# Tuning a minibinder against copper resistance protein C

The target was copper resistance protein C from Idiomarinaceae.

Target sequence: MKNLLKVALGAAMLLSISAHAHDELISSTPGDGTLLTASPSQIKLTFSGEVRLISVELLSDSGDTQALDFTMSRTAQAVKEIPVADDLSAGTYTVEWRAMSSDSHRMSGAFSFEVK

Starting binder sequence: VFELQQELLRLLAKNGVSKRMIIRIQEIFNRFYKKMFDLQEIIDDEEASEEEKRIAREEYEALRSMFERILKILIRYARERNQ

Every structure and outcome here was a computational prediction, with no experiment to confirm it.

## Helix 2 and the target's strands

The first candidate combined p.Phe37Val and p.Asp44Glu in the binder's second helix. Relative to the starting design, predicted affinity fell sharply. Phe37 had rested against the target's Ile54, Arg98, Ala99 and Arg106, while Asp44 had formed a salt bridge with that same Arg106. The variant could not be placed reliably on the target. Valine may have been too small to cover the patch, though the longer acid could also have contributed. Neither mutation was kept.

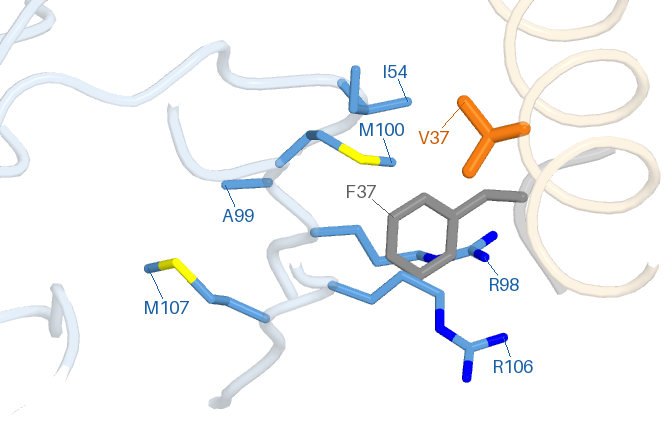
The p.Phe37Val site with target Ile54, Arg98, Ala99, Met100, Arg106 and Met107, showing the old side chain in gray, the new one in orange and target residues in blue. Each close-up shows one of several predicted models, with close polar atoms joined by dashes; some don't hold up in repeat predictions, and the text doesn't count them.

The p.Lys34Leu variant, modelled with the target, appeared to be a far weaker binder and was dropped. Binder Lys34 had lain against target Glu57 and Arg98, pairing with the acid while sitting close to the arginine's like charge. With leucine, no dependable complex emerged. A purely hydrophobic side chain was probably a poor match for such charged surroundings.

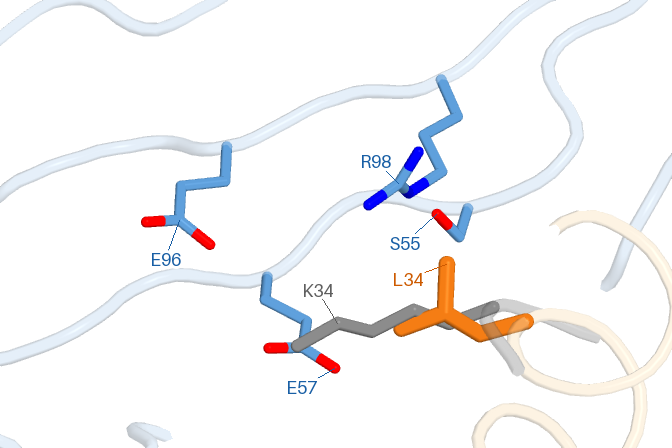
The p.Lys34Leu site with target Ser55, Glu57, Glu96 and Arg98.

## The target loop around Thr71 and Met72

In helix 1, p.Phe2Trp made predicted binding worse, so the starting design remained the current lead. Phe2 had touched the target's Met72, Ser73 and Arg74. Tryptophan kept Met72 and Arg74 and added a hydrogen bond to the Met72 backbone, but it lost Ser73, and binder Gln5 lost its own bond to that backbone. The larger ring seemed to fit the loop less well.

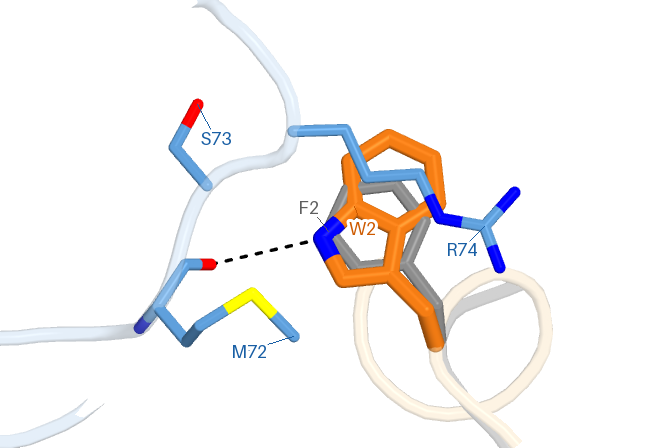
The p.Phe2Trp site with target Met72, Ser73 and Arg74.

When p.Gln26Phe was introduced into helix 2, binding was predicted to weaken greatly. Glutamine had leaned on target Thr71 and hydrogen-bonded to it, whereas the variant had no trustworthy placement and was set aside. A rigid, bulky ring may have been hard to accommodate where a flexible polar side chain had been.

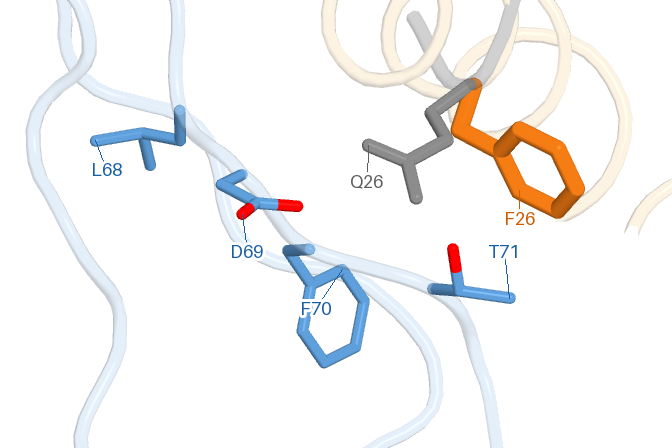
The p.Gln26Phe variant laid onto the earlier design's pose, with target Leu68, Asp69, Phe70 and Thr71.

## Along the length of helix 2

In terms of predicted binding, the candidate carrying p.Phe37Leu and p.Glu41Ile was severely impaired, and it went no further. Binder Glu41 had only grazed target Arg106, while Phe37 had been seated on the strands. The new contacts could not be read with confidence. Leucine is hydrophobic but lacks a flat aromatic face, which may have mattered, although its effect could not be separated from that of Ile41.

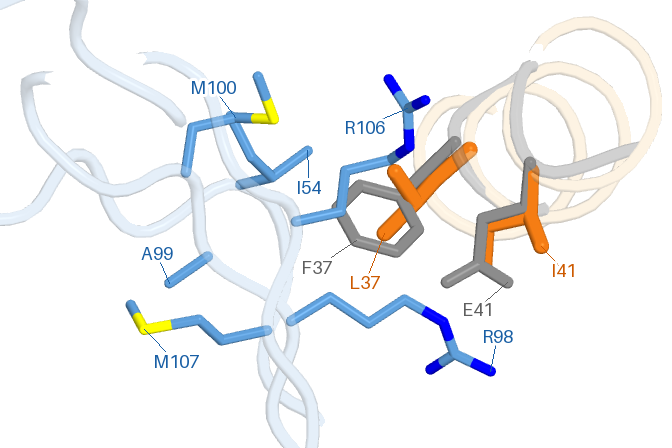
The p.Phe37Leu and p.Glu41Ile variant laid onto the earlier design's pose, with target Ile54, Arg98, Ala99, Met100, Arg106 and Met107.

For p.Ile23Leu, near the start of helix 2, computed affinity came out improved, and this candidate became the current lead. Isoleucine had contacted target Asp69, and leucine reached Ala85 as well. Binder Gln26 gained a hydrogen bond to target Asp69, while binder Asn30 stopped resting on target Phe70. Moving the side chain's branch outward by one carbon apparently let the helix settle better against the loops.

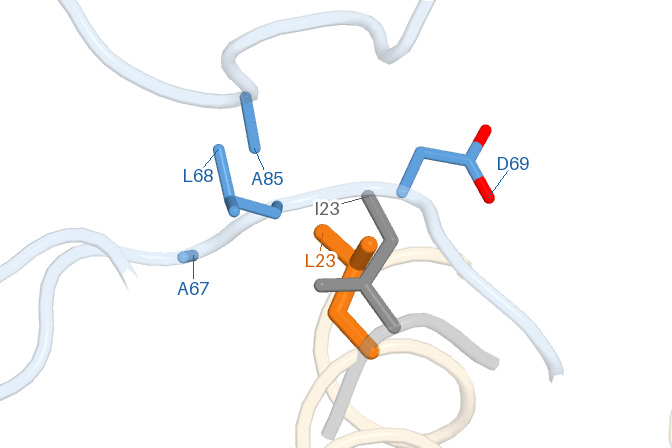
The p.Ile23Leu site with target Ala67, Leu68, Asp69 and Ala85.

Next came p.Arg20Gly with p.Asn30Asp. Relative to the current lead, predicted affinity was much lower, and both were discarded. Arg20 had formed a salt bridge with target Asp86. Asn30, in the current lead, sat against target Ser55 and hydrogen-bonded to the backbone of Val56. The variant found no convincing position. Glycine cannot form that salt bridge and aspartate lacks asparagine's hydrogen-bond donor, so either mutation could have been responsible.

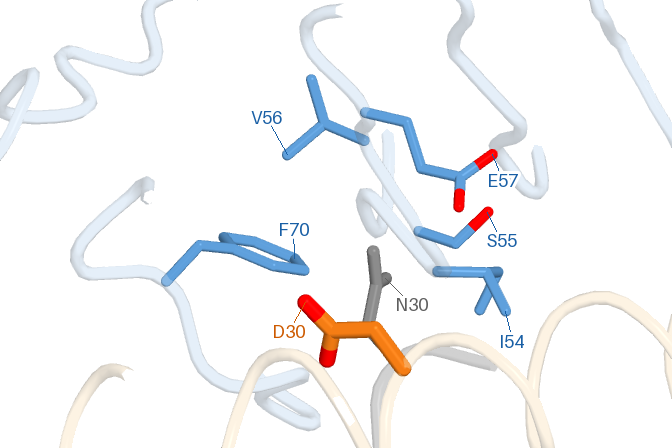
The p.Asn30Asp site, with the variant laid onto the earlier design's pose beside target Ile54, Ser55, Val56, Glu57 and Phe70.

## The contacts at target Arg74 and Arg106

Modelled in the complex, the p.Phe2Tyr variant looked like a stronger binder and took over as the current lead. Tyrosine lay against the target's Met72, Ser73 and Arg74 just as phenylalanine had, so the contacts did not explain the gain. One possibility was that it preserved the ring shape that tryptophan had altered, while its hydroxyl suited the polar loop.

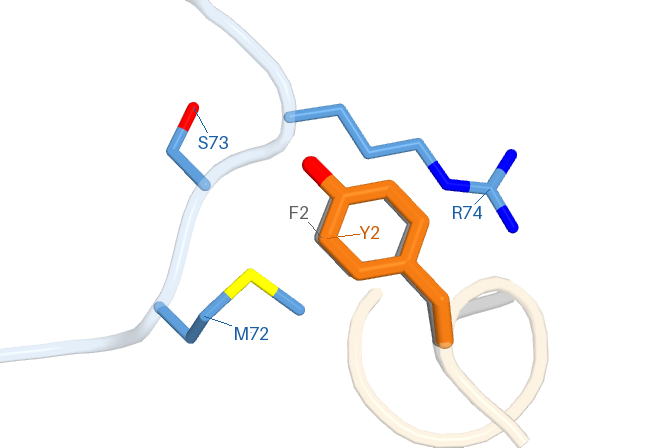
The p.Phe2Tyr site with target Met72, Ser73 and Arg74.

Toward the end of helix 2, p.Gln40Gly and p.Glu41Ala together made predicted binding better, and both were carried forward. The original side chains had only brushed target Arg106. Ala41 remained marginal, but the backbone of Gly40 now hydrogen-bonded to the arginine. Binder Asp44 lost its close packing with Arg106 while keeping the salt bridge. Smaller residues may have let the arginine approach the helix, though neither mutation was tested alone.

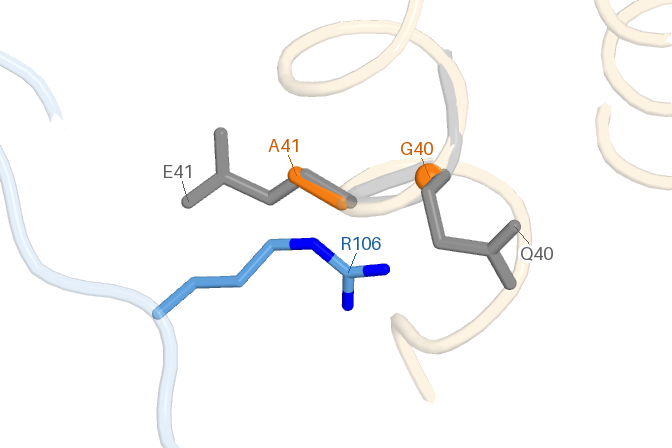
The p.Gln40Gly and p.Glu41Ala sites with target Arg106.

## The middle of helix 2

When p.Lys34Thr was introduced, predicted binding stayed about the same, and the current lead was retained. Threonine gave up the salt bridge to target Glu57, hydrogen-bonded to target Ser55 and stayed against target Arg98, which binder Asp38 now also pressed against. The Glu57 bridge was therefore dispensable in the model. Unlike leucine, threonine offered a polar replacement, which plausibly offset the loss.

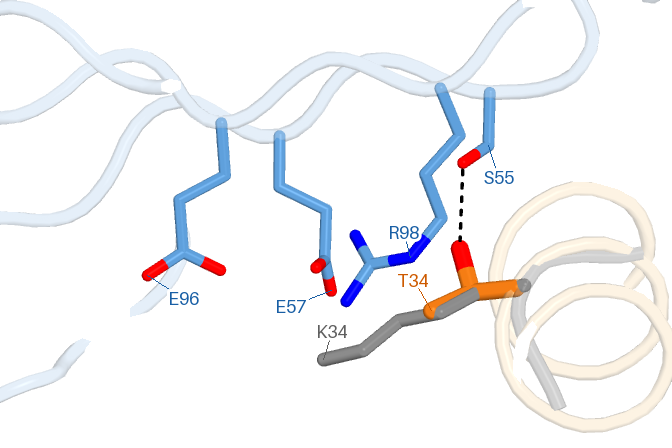
The p.Lys34Thr site with target Ser55, Glu57, Glu96 and Arg98.

As for expected binding, a candidate pairing p.Lys34Thr with p.Ser65Ala was essentially unchanged, and it was not adopted. Thr34 again traded target Glu57 for Ser55, and binder Asp38 again nestled against target Arg98. Position 65, in the binder's third helix, had no lasting contact with the target as either serine or alanine.

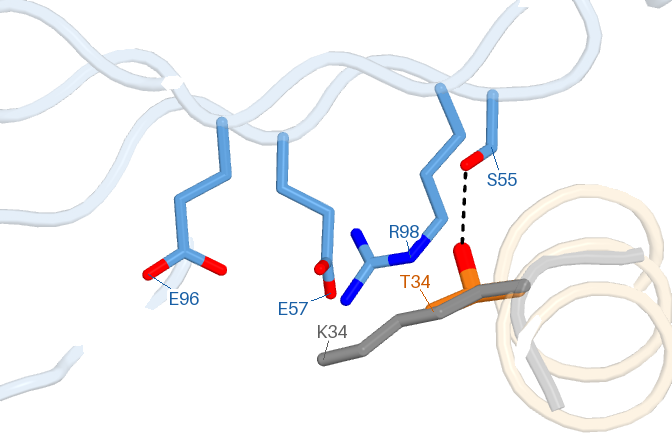
The p.Lys34Thr site in the double mutant, with target Ser55, Glu57, Glu96 and Arg98.

For p.Asn30Asp with p.Phe37Trp, computed affinity was badly compromised, and the pair was rejected. Asn30 had engaged target Ser55 and Val56, and Phe37 had covered target Ile54, Arg98, Ala99, Met100 and Arg106. The variant's position was too uncertain to interpret. Tryptophan might have crowded the patch, or aspartate might have spoiled the bond to the Val56 backbone.

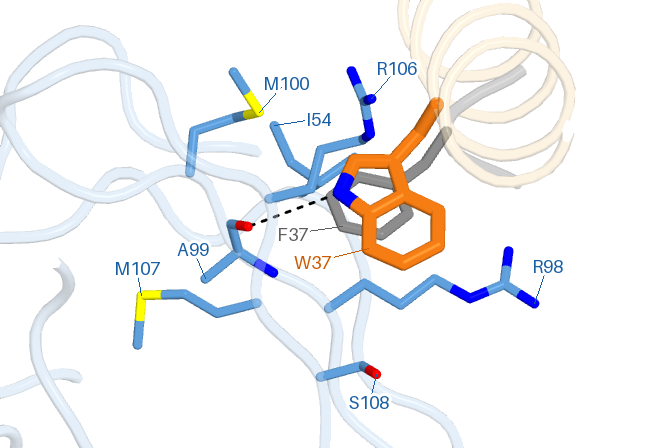
The p.Phe37Trp site with target Ile54, Arg98, Ala99, Met100, Arg106, Met107 and Ser108.

Then came p.Gln26Lys. Predicted affinity was neither clearly raised nor lowered, so glutamine stayed. Its hydrogen bonds to target Asp69 and Thr71 gave way to a lysine salt bridge with Asp69 and contact with Phe70 and Thr71. Meanwhile, binder Lys19 lost its own bridge to Asp69, binder Leu23 lost target Ala85, and binder Gln5 switched from packing against Thr71 to hydrogen-bonding with it. The gains and losses seemed to cancel.

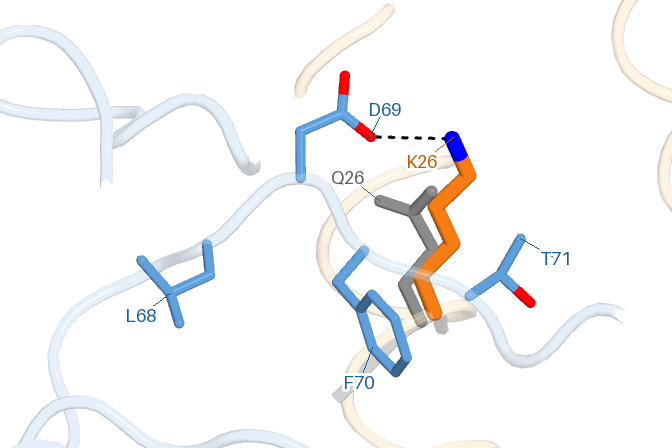
The p.Gln26Lys site with target Leu68, Asp69, Phe70 and Thr71.

The variant with p.Phe29Ile and p.Lys34Thr appeared to bind more strongly in the model and became the current lead. Thr34 once more bonded to target Ser55 and touched Arg98, giving up the Glu57 bridge. Because p.Lys34Thr alone had made little difference to the same design, the gain pointed to Ile29, at least alongside Thr34. Both phenylalanine and isoleucine touched target Thr71, so the contacts left the reason open.

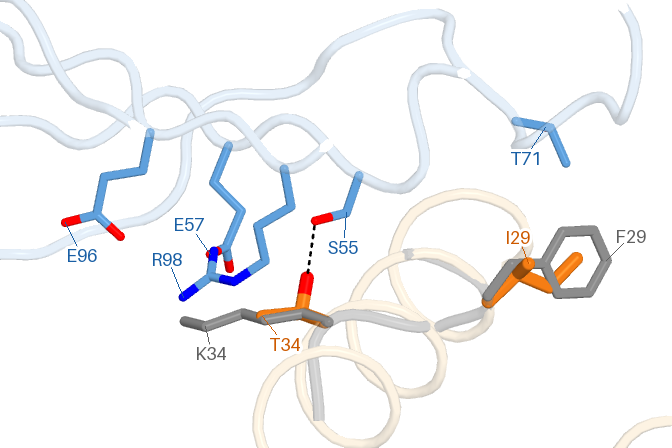
The p.Lys34Thr and p.Phe29Ile sites with target Ser55, Glu57, Thr71, Glu96 and Arg98.

Together, p.Gln26Tyr and p.Thr34His made predicted binding worse, and neither was kept. Tyr26 lay across target Asp69, Phe70 and Thr71 without glutamine's hydrogen bonds. His34 exchanged the bond to target Ser55 for bonds to Glu57 and Arg98. Binder Ile29 lost target Thr71, binder Gln5 swapped packing there for a hydrogen bond, and binder Tyr33 reached target Ile54. The decline echoed p.Gln26Phe, suggesting that rings suited position 26 poorly, but histidine could have shared the blame.

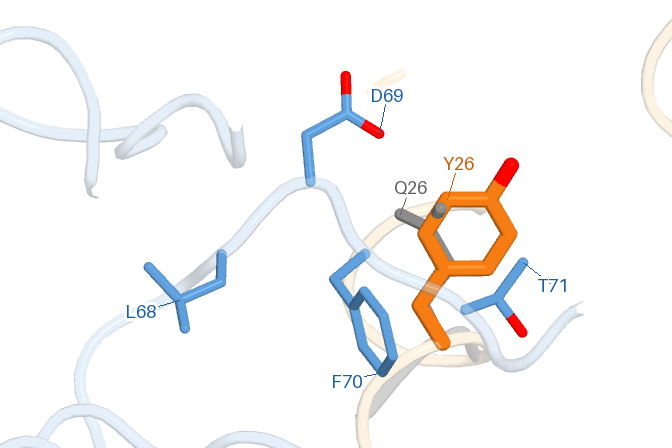
The p.Gln26Tyr site with target Leu68, Asp69, Phe70 and Thr71.

## The start of helix 1

With p.Glu3His introduced, binding was predicted to remain much the same, and the current lead stood. Glu3 had scarcely reached target Arg74, and histidine made no persistent contact, so there was probably little to lose at this position.

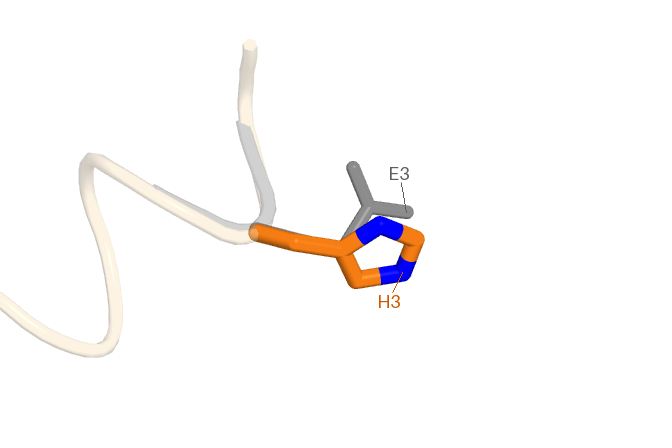
The p.Glu3His site, with the old binder laid onto the new pose and no target residue close enough to draw.

## The interface as a whole

The best design overall carried p.Phe2Tyr, p.Ile23Leu, p.Phe29Ile, p.Lys34Thr, p.Gln40Gly and p.Glu41Ala. It was predicted to bind far better than the starting design, with a confidently modelled interface.

Final binder sequence: VYELQQELLRLLAKNGVSKRMILRIQEIINRFYTKMFDLGAIIDDEEASEEEKRIAREEYEALRSMFERILKILIRYARERNQ

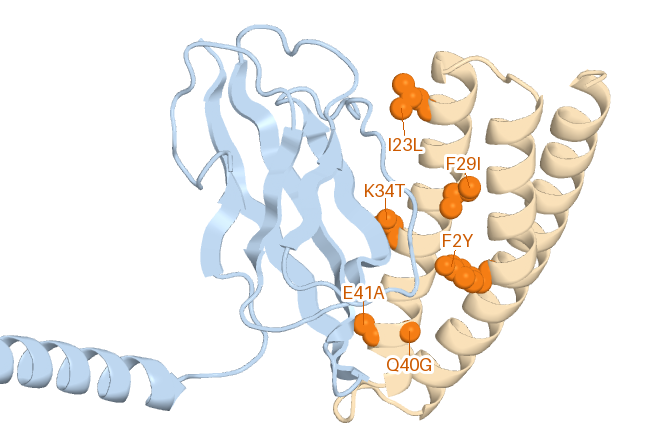
The whole final complex, with the target in pale blue, the binder in pale orange and side chains that differ from the start as orange spheres.

Along the target's loops, the predictions favored tyrosine at binder position 2, which ended up covering target Met72 to Arg74 and bonding to the Arg74 backbone. They also favored leucine at 23, isoleucine at 29 and a flexible polar side chain at 26. Binder Gln5, Leu9 and Tyr33 completed the contact around target Thr71 and Met72, while binder Lys19 and Arg20 paired with target Asp69 and Asp86, respectively.

On the strands, the favored binder had asparagine at 30, a polar residue such as threonine at 34, and phenylalanine at 37. Its Asp38 and Asp44 met target Arg98 and Arg106, with small residues at 40 and 41 beside the latter.

The predictions argued against tryptophan at binder position 2, aromatic rings at 26 and leucine at 34. Every candidate that replaced Phe37 or put aspartate at 30 also fared far worse. Each of those carried a second mutation, so the case for preserving Phe37 and Asn30 was consistent but indirect.